# Tuning a minibinder against an Acinetobacter HigB toxin

The target is a HigB family toxin from a type II toxin-antitoxin system of Acinetobacter.

Target sequence: MRLIGQGKLLTLKMVNSEIQSWLCSWVAEVKHAKWKSAEQVLEQYPLSAKEVSKGVFEFHIRDHTFSILLNINFTQSIAIIAEIKVRDHD

Starting binder: SMVMHNIGFARLLIKELQDFLAASGKDHPSVKRHLREAMREFERVKNARIEAAEKARLLGQISVALADIVDEFDAQ

Structure prediction before any mutation:
Amino acid sequence: MRLIGQGKLLTLKMVNSEIQSWLCSWVAEVKHAKWKSAEQVLEQYPLSAKEVSKGVFEFHIRDHTFSILLNINFTQSIAIIAEIKVRDHD
Amino acid sequence: SMVMHNIGFARLLIKELQDFLAASGKDHPSVKRHLREAMREFERVKNARIEAAEKARLLGQISVALADIVDEFDAQ
């Protein structure tokens, strides 16, 4: 898919090497993905993704320090990083 | 509906481009011009009295044009 908003990930990539590695892999996977439906997203990420509204997916990393909101237009194959949510603000 | 989804998606792309331009320390006259043209087309299509399937398709094309403008911004 065409991925928009990667710049929002810059702060998170600086947190630690595990998060950086996960984000780099996740970005590559989204860019190469040919998802045609929400079901295909959830099949690829059964533990880390949920659909929070139509075409909007929340991705949690296993340590739950943050989540990513990804808005997808399946017809046009465009994905937008809409928001980064941080569990701990301190 | 597909029309309403495609309106919301195009609005999100427009907002992202406006935020990118606002955060940039550089002048982006070509990006600003292309964004203004895409926003005009978005308003035209949104208000058009055409069939829902055709409106959804044209709104989808506007989202592709907006994504191309993001690529132009990223190249600068």

All structures and binding effects described here come from computation, not experiment.

## 1. V64->W

The binder's V64, in helix 3, rests against the target's loop residue Q76. Tryptophan here is predicted to be damaging. No reliable bound arrangement emerges, perhaps because the indole ring is too bulky beside this loop.

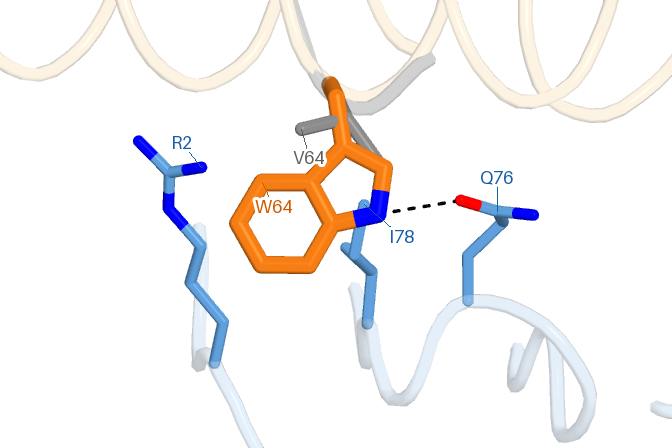
V64->W near target R2, Q76 and I78, with the old side chain gray, the new one orange and target residues blue. In every panel, a dashed line is a polar contact in that particular model; the text follows the consensus of the predictions, so the two can differ.

## 2. V64->D

The same valine, touching target Q76, becomes aspartate. This mutation is predicted to be advantageous, and the variant becomes the incumbent. D64 hydrogen-bonds to Q76, and binder G60 gains a backbone hydrogen bond to it too. A compact polar group probably suits the glutamine's amide better than valine's methyls do.

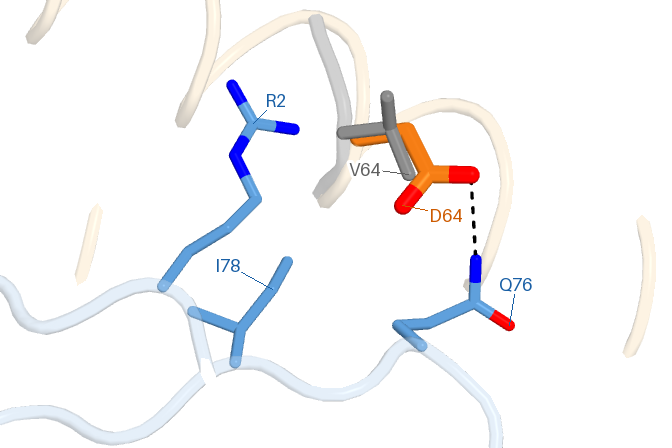
V64->D with target R2, Q76 and I78.

## 3. H5->Q and D68->E

Binder H5, in helix 1, grazes target K54, G55, N71, I72 and N73, while D68, in helix 3, forms a salt bridge with target R2. Together the mutations are predicted to be severely damaging. The binder's placement becomes uncertain. Glutamate keeps the charge but might misalign the bridge, although either change could be responsible.

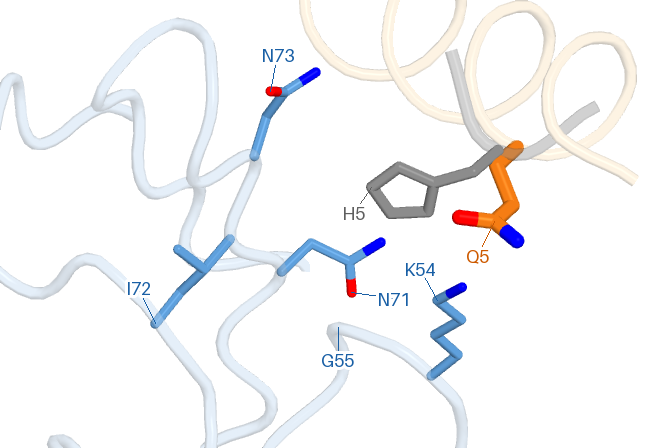
H5->Q with target K54, G55, N71, I72 and N73.

## 4. F9->E

From helix 1, binder F9 lies against the target's strand residues N71, I72, N73, I78 and I80. The prediction for glutamate is heavy damage, with no dependable docking. Putting a charge against these isoleucines likely costs hydration while giving up the ring's broad nonpolar contact.

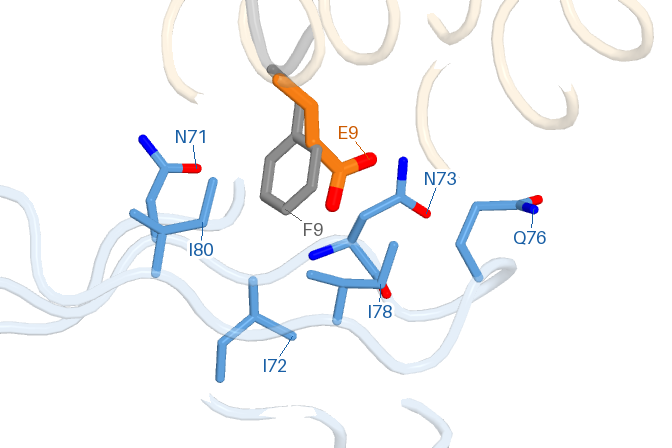
F9->E, overlaid on the earlier design's pose, with target N71, I72, N73, Q76, I78 and I80.

## 5. D64->H

Histidine replaces the binder aspartate that hydrogen-bonds to target Q76. It is predicted to be strongly damaging, and the complex is left poorly defined. Histidine can form hydrogen bonds too, so this result and the tryptophan one suggest that rings fit badly here.

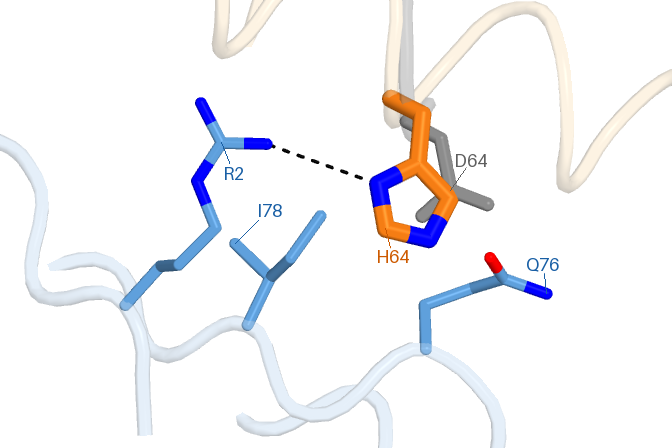
D64->H with target R2, Q76 and I78.

## 6. F9->M and D64->F

This variant alters both the binder's ring on the target strands around I78 and I80 and its hydrogen bond to Q76. Major damage is predicted, and no trustworthy binding mode appears. Flexible methionine may cover the strands poorly, and F64 is another ring beside Q76, but their effects cannot be separated.

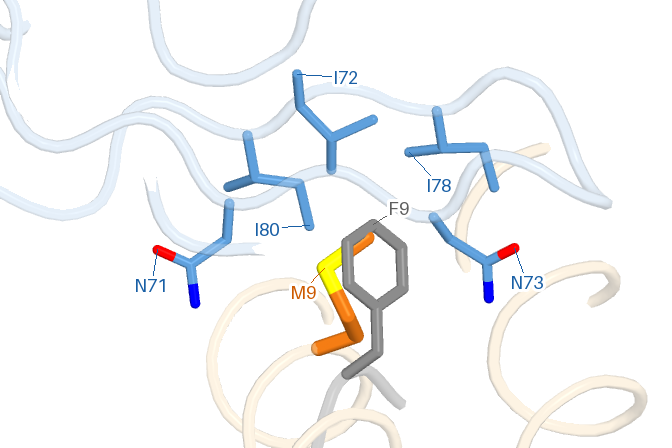
F9->M with target N71, I72, N73, I78 and I80.

## 7. E16->D

Binder E16, in helix 1, makes a salt bridge with K8 on a target helix. Shortening it is predicted to be damaging. D16 still pairs with K8, so the bridge alone does not explain the result. The shorter side chain may offer less nonpolar surface toward the target.

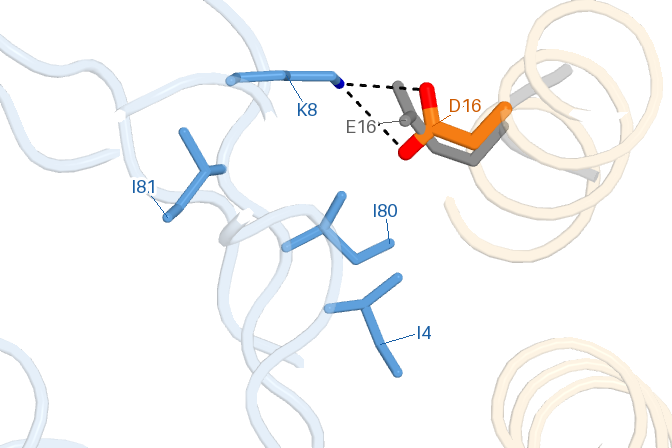
E16->D with target I4, K8, I80 and I81.

## 8. G60->F

Binder G60, in helix 3, hydrogen-bonds to target Q76 through its backbone. Adding a phenyl ring is predicted to be damaging. F60 keeps that bond and leans on target T75 and Q76, but binder D64 trades its Q76 bond for a salt bridge with target R2. The added bulk may disturb how the helix meets the loop.

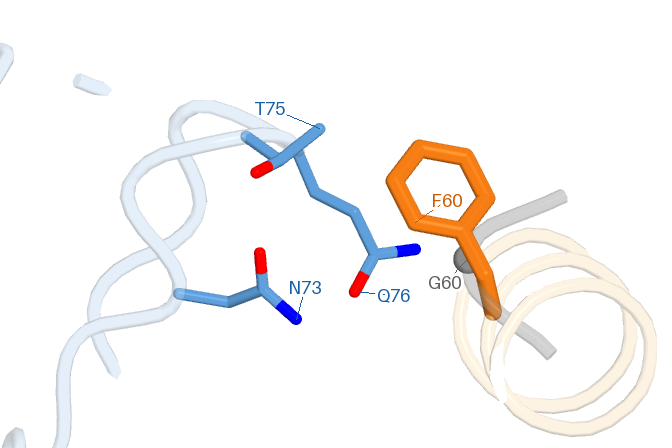
G60->F with target N73, T75 and Q76.

## 9. G60->H

The same glycine, with its backbone bond to target Q76, now becomes histidine. Here the predicted damage is large. H60 also retains the bond and contacts target T75 and Q76. Crowding is again plausible, though the contacts do not reveal why histidine fares so poorly.

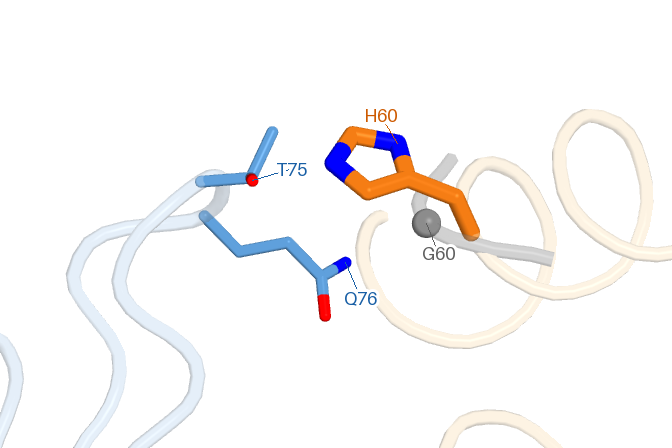
G60->H with target T75 and Q76.

## 10. E16->Y

Tyrosine takes the place of the binder glutamate paired with target K8. The mutation is predicted to be highly advantageous, making this variant the incumbent. Y16 lies across target I4, G5 and K8. Covering the isoleucine, the glycine backbone and presumably the lysine's hydrocarbon stem seems to be worth more than the salt bridge.

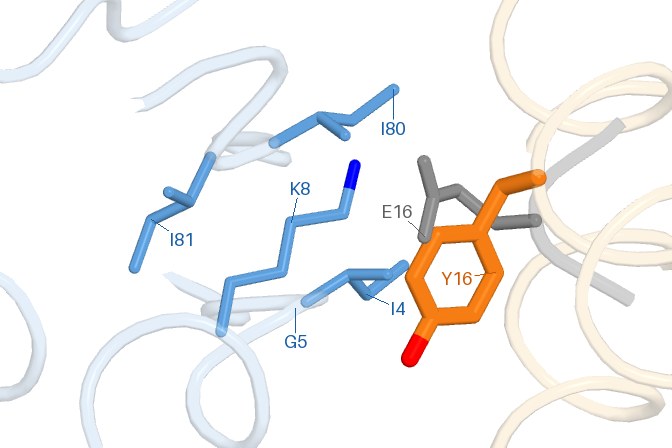
E16->Y with target I4, G5, K8, I80 and I81.

## 11. N6->A

In the incumbent, binder N6 of helix 1 hydrogen-bonds to target N73. Trimming it to alanine is predicted to be damaging. A6 makes no lasting contact with the target, so the missing amide pairing is the likely cost.

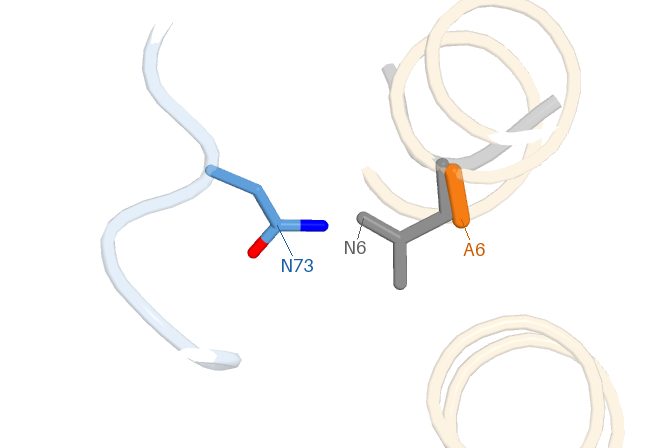
N6->A with target N73.

## 12. L13->V and G60->P

Binder L13, in helix 1, sits against target I4 and I80, and G60 supplies its backbone bond to Q76. The combination is predicted to be very damaging. V13 still reaches both isoleucines, while P60 touches Q76 without the hydrogen bond. Proline strains helices and valine is shorter than leucine, so either could contribute.

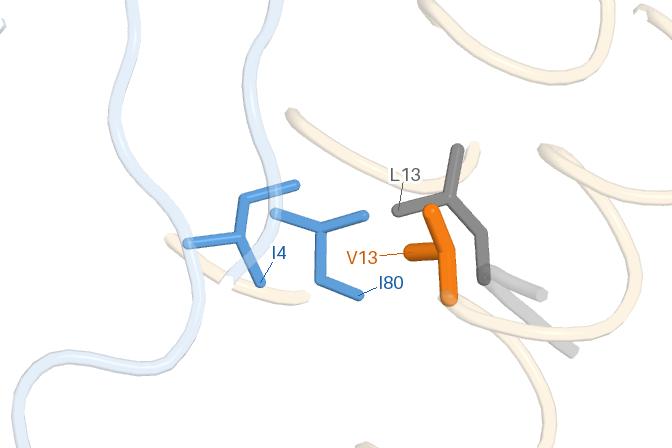
L13->V with target I4 and I80.

## 13. Y16->F

This mutation removes the hydroxyl from the binder ring covering target I4, G5 and K8. It is predicted to be tolerated, with essentially no change, so Y16 stays. F16 keeps those neighbours and also reaches target I80. The ring, rather than the hydroxyl, appears to provide the benefit.

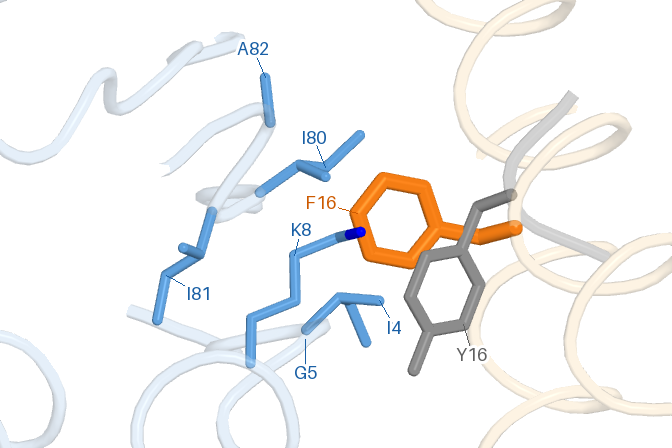
Y16->F with target I4, G5, K8, I80, I81 and A82.

## 14. F9->L

Leucine replaces the binder phenylalanine spanning target N71, I72, N73, I78 and I80. Severe damage is predicted, and the binder finds no convincing position. Since leucine is also hydrophobic, the site probably needs the size and flat face of the ring.

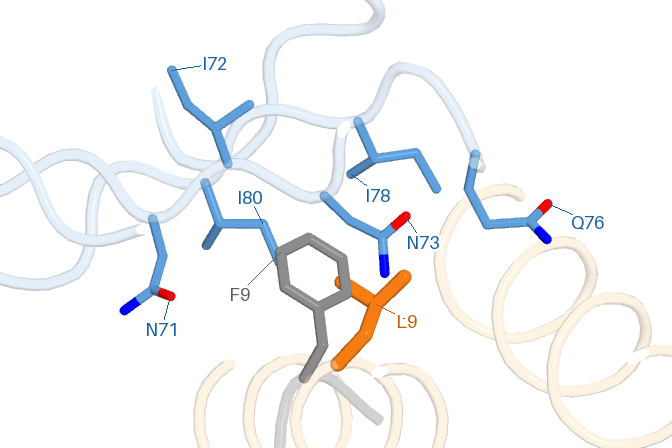
F9->L with target N71, I72, N73, Q76, I78 and I80.

## 15. F20->E and D64->T

Binder F20, in helix 1, only brushes target K8, while D64 hydrogen-bonds to Q76. The pair is predicted to be advantageous, and both mutations enter the incumbent. E20 has no persistent target contact, and T64 preserves the Q76 bond. Binder L13 loses touch with target I80, and G60 loses its backbone bond. These contacts do not account for the gain, and neither mutation can be credited alone.

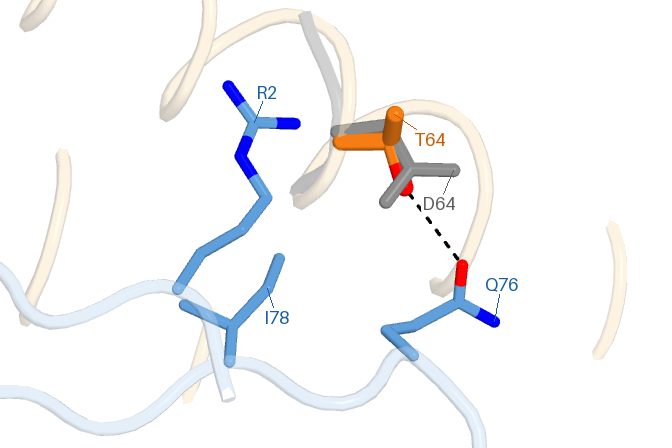
D64->T with target R2, Q76 and I78.

## 16. L12->V

Binder L12, in helix 1, now contacts target N71. Valine is predicted to be tolerated, making no real difference, and the incumbent keeps leucine. V12 touches target I80 instead, so one modest contact may simply offset the other.

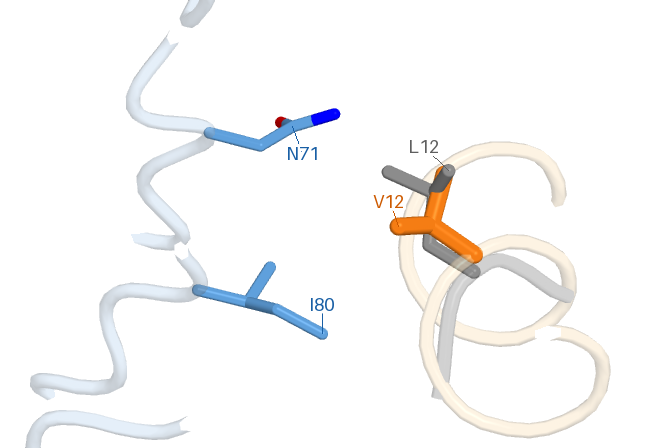
L12->V with target N71 and I80.

## 17. N6->H and D71->L

Binder N6 now only skims target N73, while binder D71, in helix 3, forms a salt bridge with target R2. This variant is predicted to be strongly damaging, and its bound geometry is unresolved. Leucine cannot pair with the arginine's charge and histidine may crowd N73, but the blame cannot be apportioned.

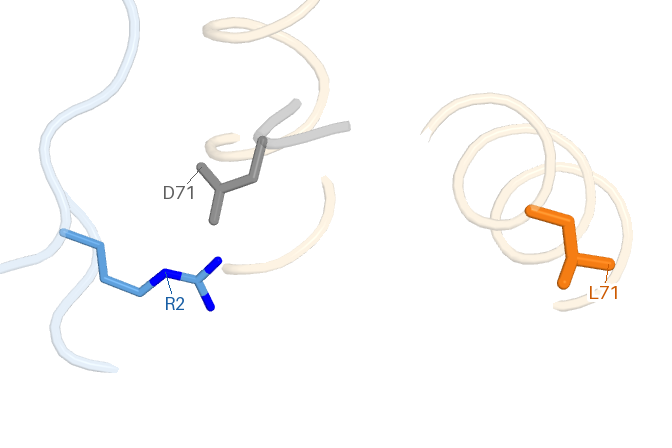
D71->L, overlaid on the earlier design's pose, with target R2.

## What the target wants

The best design is variant 15, which carries E16->Y, F20->E and V64->T, the last by way of aspartate. It is predicted to bind far better than the starting design, with a confidently modelled interface.

Final binder: SMVMHNIGFARLLIKYLQDELAASGKDHPSVKRHLREAMREFERVKNARIEAAEKARLLGQISTALADIVDEFDAQ

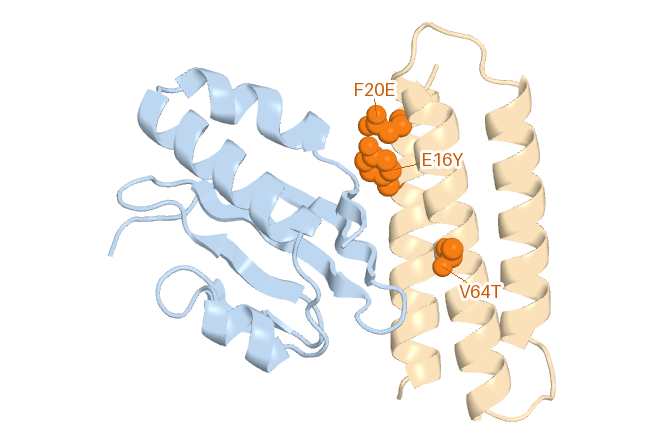
The final complex, with the target pale blue, the binder pale orange and side chains that differ from the start as orange spheres.

On helix 1, the predictions favor aromatic coverage. Binder position 9 wants phenylalanine against target N71, I72, N73, I78 and I80. Position 16 wants tyrosine or phenylalanine over target I4, G5, K8 and I80. Position 12 accepts leucine or valine, and asparagine is preferred to alanine at position 6, beside target N73.

On helix 3, they favor glycine at position 60 and a small hydrogen-bonding side chain, aspartate or threonine, at position 64 facing target Q76. Target R2 is held by salt bridges from binder D68 and D71 and by the backbone of A67, while binder V70 covers target I4. Keeping these is prudent, although none was changed on its own.

The predictions argue against glutamate or leucine at binder position 9, an acid at 16, and rings at 60 or 64, where the binder meets the target's Q76 loop.